# Nanobody changes against a Phycisphaerae amino acid-binding protein

The surface covered by this nanobody was mostly β-strand, with valines and aromatic side chains lying among charged residues and a serine-rich loop along one edge. It belonged to an amino acid-binding protein from Phycisphaerae, possibly represented here by a single domain.

Target sequence: MKVDVSRVDVWVASIEDRPGGMAEKLDVLAQADVDLEFIIARRSSSSPGTAVVFVTPIKGARQARAARKVGFEKTKSLRAIRVATGNKPGYGAELTKKLGGAGINLRGFSGASISNRAVFYVGFDSNEDAGKAIRLLK

Starting nanobody: EVQLVESGGGLVQPGGSLRLSCTASGMTEGIYIYGWYRQAPGNQRELAATIQYSGYTKYADSVKGRFTISRDKNTVYLQMNSLKPEDTAVYYCHLMELEFLRDAEVYWGQGTQVTVSS

This is the structural model for those sequences.
Amino acid sequence: MKVDVSRVDVWVASIEDRPGGMAEKLDVLAQADVDLEFIIARRSSSSPGTAVVFVTPIKGARQARAARKVGFEKTKSLRAIRVATGNKPGYGAELTKKLGGAGINLRGFSGASISNRAVFYVGFDSNEDAGKAIRLLK
Amino acid sequence: EVQLVESGGGLVQPGGSLRLSCTASGMTEGIYIYGWYRQAPGNQRELAATIQYSGYTKYADSVKGRFTISRDKNTVYLQMNSLKPEDTAVYYCHLMELEFLRDAEVYWGQGTQVTVSS
Repeated sequence: MKVDVSRVDVWVASIEDRPGGMAEKLDVLAQADVDLEFIIARRSSSSPGTAVVFVTPIKGARQARAARKVGFEKTKSLRAIRVATGNKPGYGAELTKKLGGAGINLRGFSGASISNRAVFYVGFDSNEDAGKAIRLLK
Repeated sequence: EVQLVESGGGLVQPGGSLRLSCTASGMTEGIYIYGWYRQAPGNQRELAATIQYSGYTKYADSVKGRFTISRDKNTVYLQMNSLKPEDTAVYYCHLMELEFLRDAEVYWGQGTQVTVSS
């Protein structure tokens, strides 16, 4: 089974924490033919009334312009990786055990599967840890 | 540590102008949203304006067209024109640090008083 591991450029925006707050931004991306693989939005506990949304991927100048028009900015992908794998029950446990065994702590962990495919987005405390993770998992 | 230093508040007549400034220091590499919030007596603190490194701006409806936010490196400015008594408030510099899969970190200045009275 192949495991595809890469750094990932994630785009971020702040949004109003209210009904419809995210929809306008996502509609602009859709009109620019953005085909998102990953979306996560969370309320900010530090700034009530505000939420933060992360999206990926944004490909090419046209999509990037559309994203910027509605307040998305590209992260530097220094601290995040994408892990894609096939049908393998328990891979999330195997993945996190490998990282923990190498002394790599996680800032955040997100995963989902559909049918026989799984995708994980993993955030780290540092660029160094993300680099170690890539080398370990490839 | 992140520090925010505001200046430029004061007393002004209705219809007048003021320019607030805020210099941020101690920041690490990251994505930051700069902003100004304000708090009138008896009210909750509310957003006035924000600006991102990319130049994307957002304004509260109550100040749109009268206030302009801008940024030069780590200094953010709020140009306040056509001031009204309703704009009387303590204005706070605000910095929001965004990081993937992490709760945002928020920093506040000490505040600068703006008073608009005839």

The binder's CDR3 lay across the strands and reached the serine-rich loop, while CDR1 and CDR2 gathered around the target's Glu73. Residues are numbered sequentially along each chain, not by an antibody scheme. All structures and binding outcomes here were computational predictions, not experimental measurements.

## Round 1: F100L

The modelled interface deteriorated with F100L. In the starting design, this CDR3 phenylalanine rested against the target's Val10, Phe38, Phe54, Ala80, Tyr121 and Gly123. With leucine, the binder could not be placed reliably. Leucine is also hydrophobic, but it probably lacked the breadth and flat face needed to fill this partly aromatic pocket.

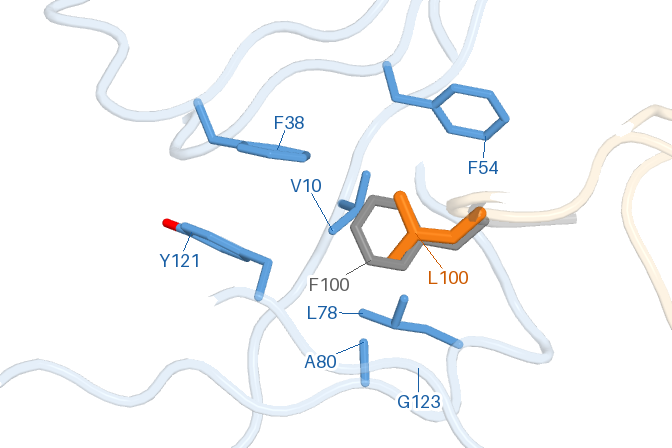
F100L near the target's Phe38, Phe54 and Tyr121, with the old side chain gray, the new one orange and target residues blue. Each close-up shows one of several predicted models, with close polar atoms joined by dashes; the text counts only contacts that most of the models share.

## Round 2: L101D

L101D left predicted binding about where it was. The CDR3 leucine had touched the target's Ile40 and Gly108, whereas aspartate lay against Arg107. The binder's Phe100 gained a backbone hydrogen bond to Arg42 but lost contact with Tyr121. An acid in these basic surroundings may have offset the lost nonpolar packing. Leucine stayed.

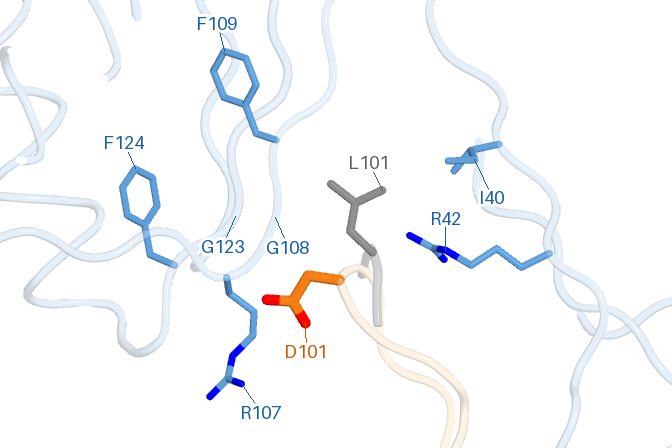
L101D with the target's Ile40, Arg42, Arg107 and Gly108.

## Round 3: M96G

M96G was predicted to impair binding. Met96, early in CDR3, had leaned on the target's Thr50, and the glycine variant found no dependable position on the target. Removing the side chain may have left a gap and loosened the base of CDR3.

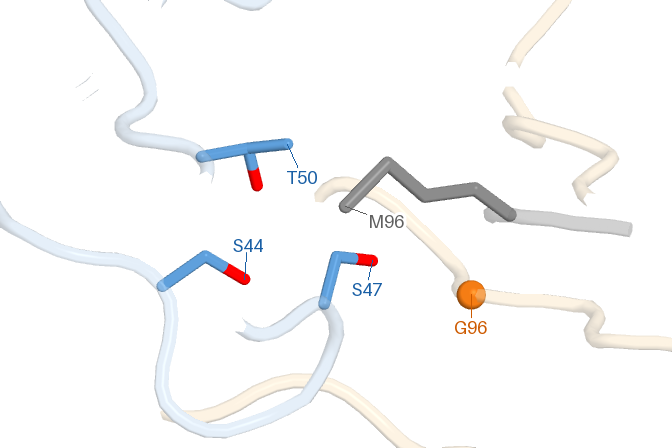
M96G beside the target's Ser44, Ser47 and Thr50.

## Round 4: L98Y

With L98Y, the modelled interface neither improved nor deteriorated appreciably. Tyrosine kept this CDR3 leucine's contacts with the target's Val12 and Val52, reached Phe54 and hydrogen-bonded to Glu73. Elsewhere, some contacts formed while others went, including the bond from the binder's Asp103 to the target's Ser45. There seemed to be room for a ring but no net benefit, and the change was set aside.

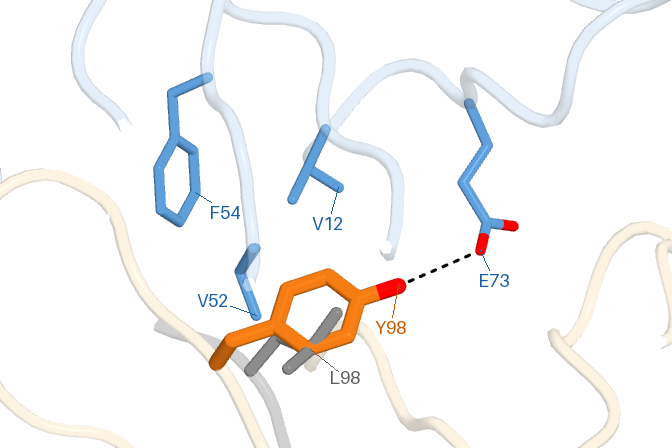
L98Y among the target's Val12, Val52, Phe54 and Glu73.

## Round 5: I31L

Predicted binding was much the same after I31L. In CDR1, isoleucine had touched the target's Val12, Glu73 and Thr75; leucine dropped Val12, amid mixed gains and losses elsewhere. Moving the branch point of an aliphatic side chain apparently mattered little, so isoleucine remained.

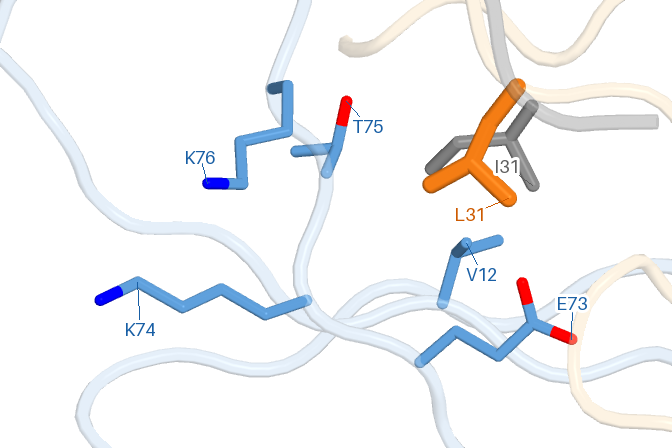
I31L next to the target's Val12, Glu73 and Thr75.

## Round 6: Y56F

Y56F made no real difference to the modelled interface. The CDR2 tyrosine had lain along the target's Lys69, Val70 and Gly71, at the end of a helix. Phenylalanine still covered Val70 and Gly71, although contacts from CDR3 to the target's Thr50 and Ser46 disappeared. The hydroxyl seemed dispensable in this design, but removing it brought no advantage and tyrosine was retained.

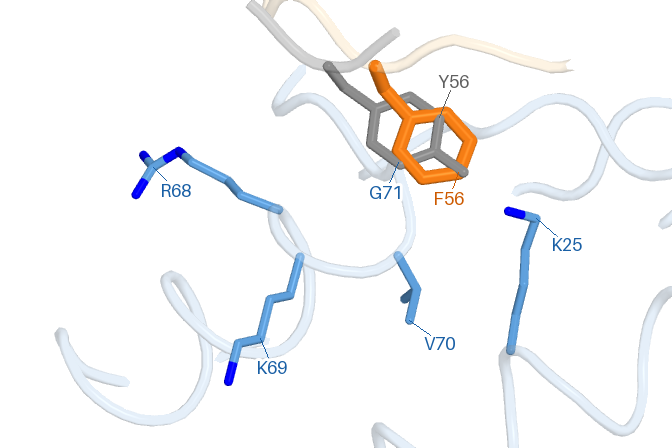
Y56F alongside the target's Lys69, Val70 and Gly71.

## Round 7: M96S

The modelled interface deteriorated under M96S. Serine, like glycine, gave no trustworthy arrangement of the complex in which to follow methionine's former contact with the target's Thr50. Since serine restricts the backbone more than glycine does, the common problem was more likely the loss of methionine's nonpolar bulk.

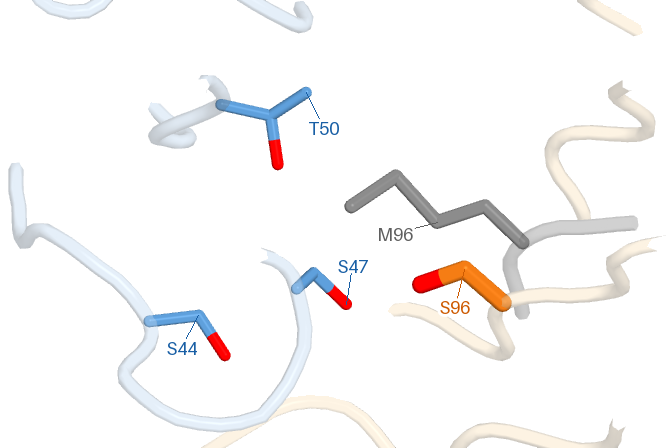
M96S shown with the target's Ser44, Ser47 and Thr50.

## Round 8: E29I

E29I had little effect on predicted binding. The CDR1 glutamate had touched the target's Lys76, while isoleucine made no lasting contact. That encounter was probably peripheral, despite the complementary charges. The change was not adopted.

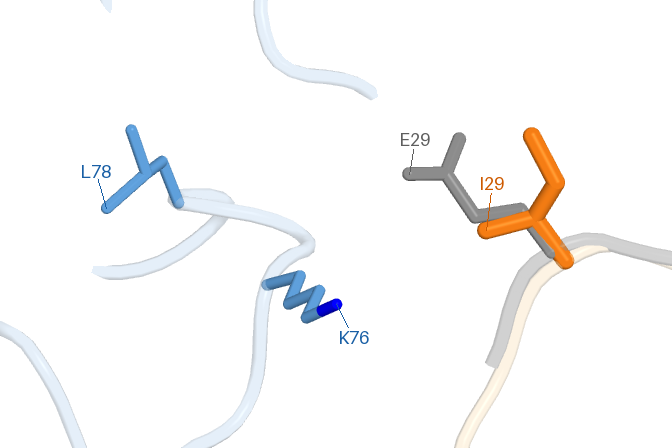
E29I near the target's Lys76 and Leu78.

## Round 9: E105S

The modelled interface was also essentially unchanged by E105S. Neither glutamate nor serine engaged the target consistently from this CDR3 position, which suggested that the charge contributed little. The starting sequence was still the best design so far.

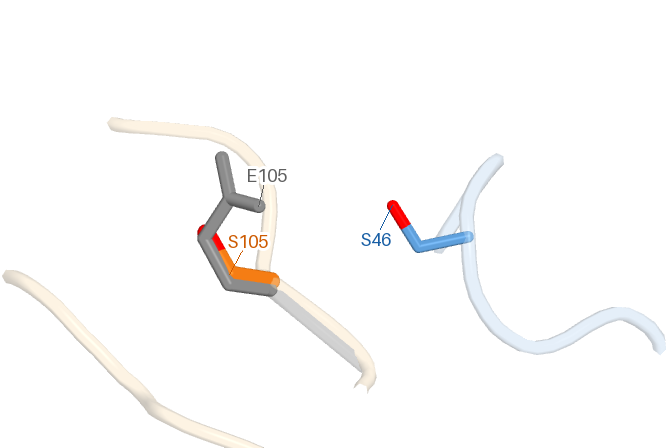
E105S and the target's Ser46.

## Round 10: R102V

R102V was predicted to improve binding. The CDR3 arginine had pressed against the target's Arg107, bringing like charges together. Valine preserved the packing without the charge, so relief of repulsion was the likely explanation.

Other contacts shifted too. The binder's framework Tyr37 engaged the target's Ser47 and Pro48, and Leu101 reached Phe38, while hydrogen bonds from the binder's Ser54 to Glu73 and Asp103 to Ser45 were lost. The R102V variant became the best design so far.

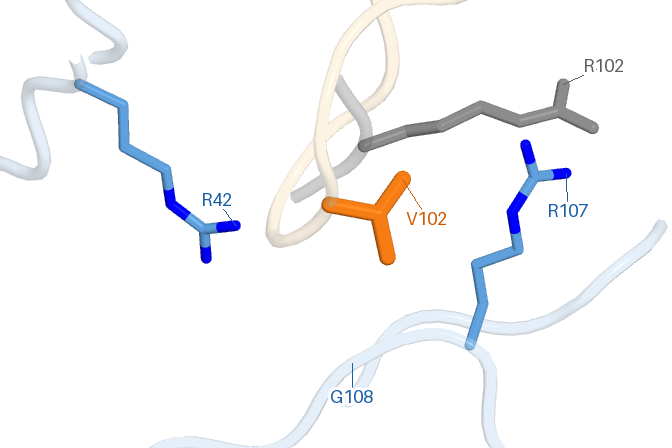
R102V by the target's Arg42, Arg107 and Gly108.

## Round 11: F100P

Added to R102V, F100P was predicted to impair binding. Phe100 had still occupied the pocket lined by the target's Val10, Phe38, Phe54, Ala80 and Tyr121, and with proline the binder's placement became uncertain. Proline may have distorted CDR3, but the earlier leucine result pointed to a shared cause, the loss of the large aromatic ring.

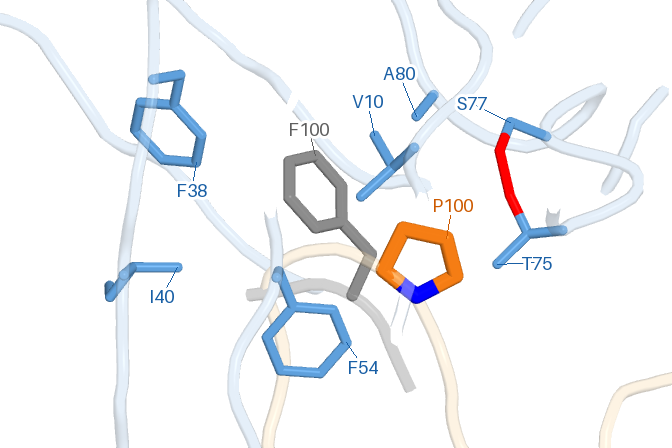
F100P with the target's Val10, Phe38, Phe54 and Ala80.

## Round 12: L101S

The modelled interface deteriorated sharply with L101S. In the best design so far, Leu101 nestled against the target's Phe38, Gly108, Tyr121 and Val122; the serine variant yielded no reliable binding geometry. Serine may have surrendered that packing without the compensating charge that aspartate offered near Arg107. Aspartate had been tested before R102V, however, when leucine packed differently, so the comparison was imperfect.

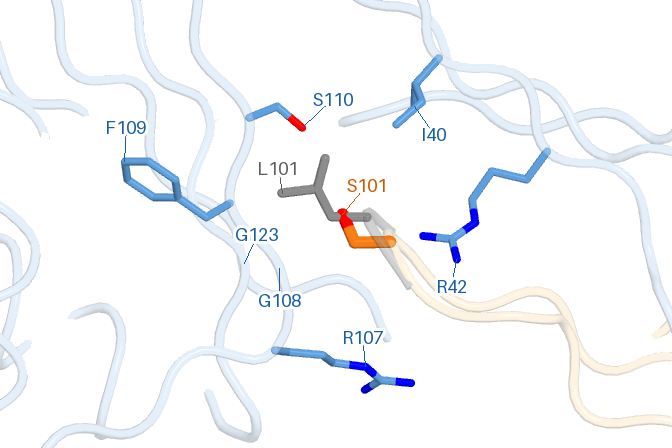
L101S near the target's Ile40, Arg107, Gly108 and Phe109.

## Round 13: K58I

K58I brought a large improvement in the modelled interface. This CDR2 lysine had formed a salt bridge with the target's Glu16 at the start, but in the best design so far it only grazed Ser14, Ile15 and Glu16. Isoleucine settled against that same stretch of strand, and the binder's Tyr37 gained a hydrogen bond to the backbone of the target's Ser47. A compact, β-branched side chain probably fitted the strand better than a flexible lysine that had lost its pairing. K58I was carried forward with R102V.

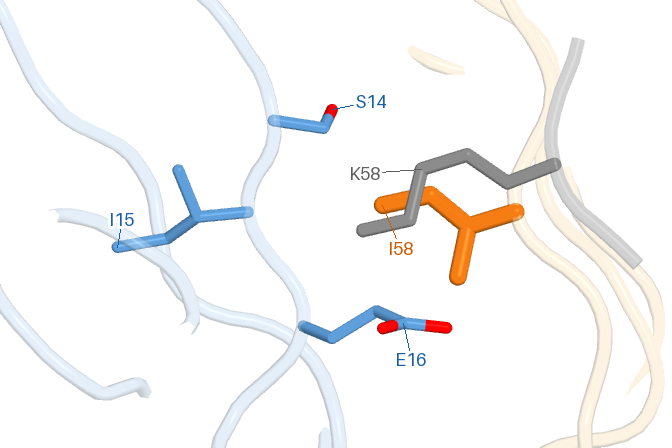
K58I along the target's Ser14, Ile15 and Glu16.

## Round 14: I31Y

Binding was predicted to improve further with I31Y. By then, Ile31 touched only the target's Thr75. Tyrosine spanned Val12, Glu73 and Thr75 and hydrogen-bonded to Glu73. In the binder's framework, Leu47 gained contact with the target's Thr50 as Tyr37 lost a hydrogen bond to it. Tyrosine's reach and hydroxyl plausibly supplied what neither isoleucine nor leucine could, and I31Y joined the retained changes.

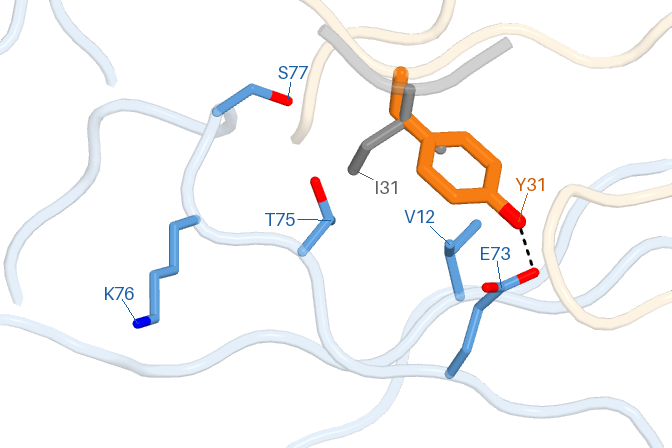
I31Y against the target's Val12, Glu73 and Thr75.

## Round 15: E97R

E97R left the modelled interface about as good as before. The CDR3 glutamate had no persistent partner on the target. Arginine brought a positive charge near the target's Arg79, while the binder's Tyr37 recovered its hydrogen bond to Thr50. The contacts did not establish why the like charges were tolerated here. Glutamate was kept.

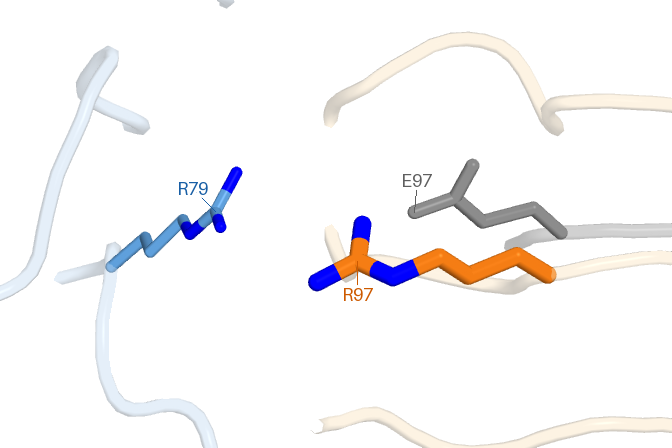
E97R near the target's Arg79.

## The design with I31Y/K58I/R102V

The best design overall carried I31Y/K58I/R102V. Its modelled interface was greatly improved over the start, though predicted with only moderate confidence.

Final nanobody: EVQLVESGGGLVQPGGSLRLSCTASGMTEGYYIYGWYRQAPGNQRELAATIQYSGYTIYADSVKGRFTISRDKNTVYLQMNSLKPEDTAVYYCHLMELEFLVDAEVYWGQGTQVTVSS

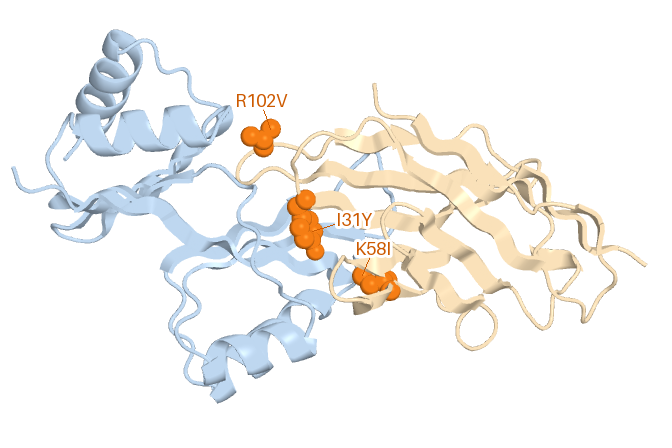
The whole final complex, with the target pale blue, the binder pale orange and the side chains changed by I31Y/K58I/R102V as orange spheres.

The predictions favored a binder anchored by CDR3, with phenylalanine at 100 in the pocket around the target's Phe38, Phe54 and Tyr121, leucine beside it at 101, and methionine at 96. Around that core, they favored valine at 102 against the target's Arg107, isoleucine at 58 along the Ser14–Glu16 strand, and tyrosine at 31 bonding to Glu73. Salt bridges from the binder's Glu99 to Arg79 and Asp103 to Arg42 also featured in the final model, though neither was tested. The substitutions tried at binder positions 29, 56, 97, 98 and 105 mattered little.

By these predictions, the things to avoid were losing the aromatic ring at 100, shrinking 96 to glycine or serine, putting serine at 101, and leaving a positive charge at 102 against the target's Arg107.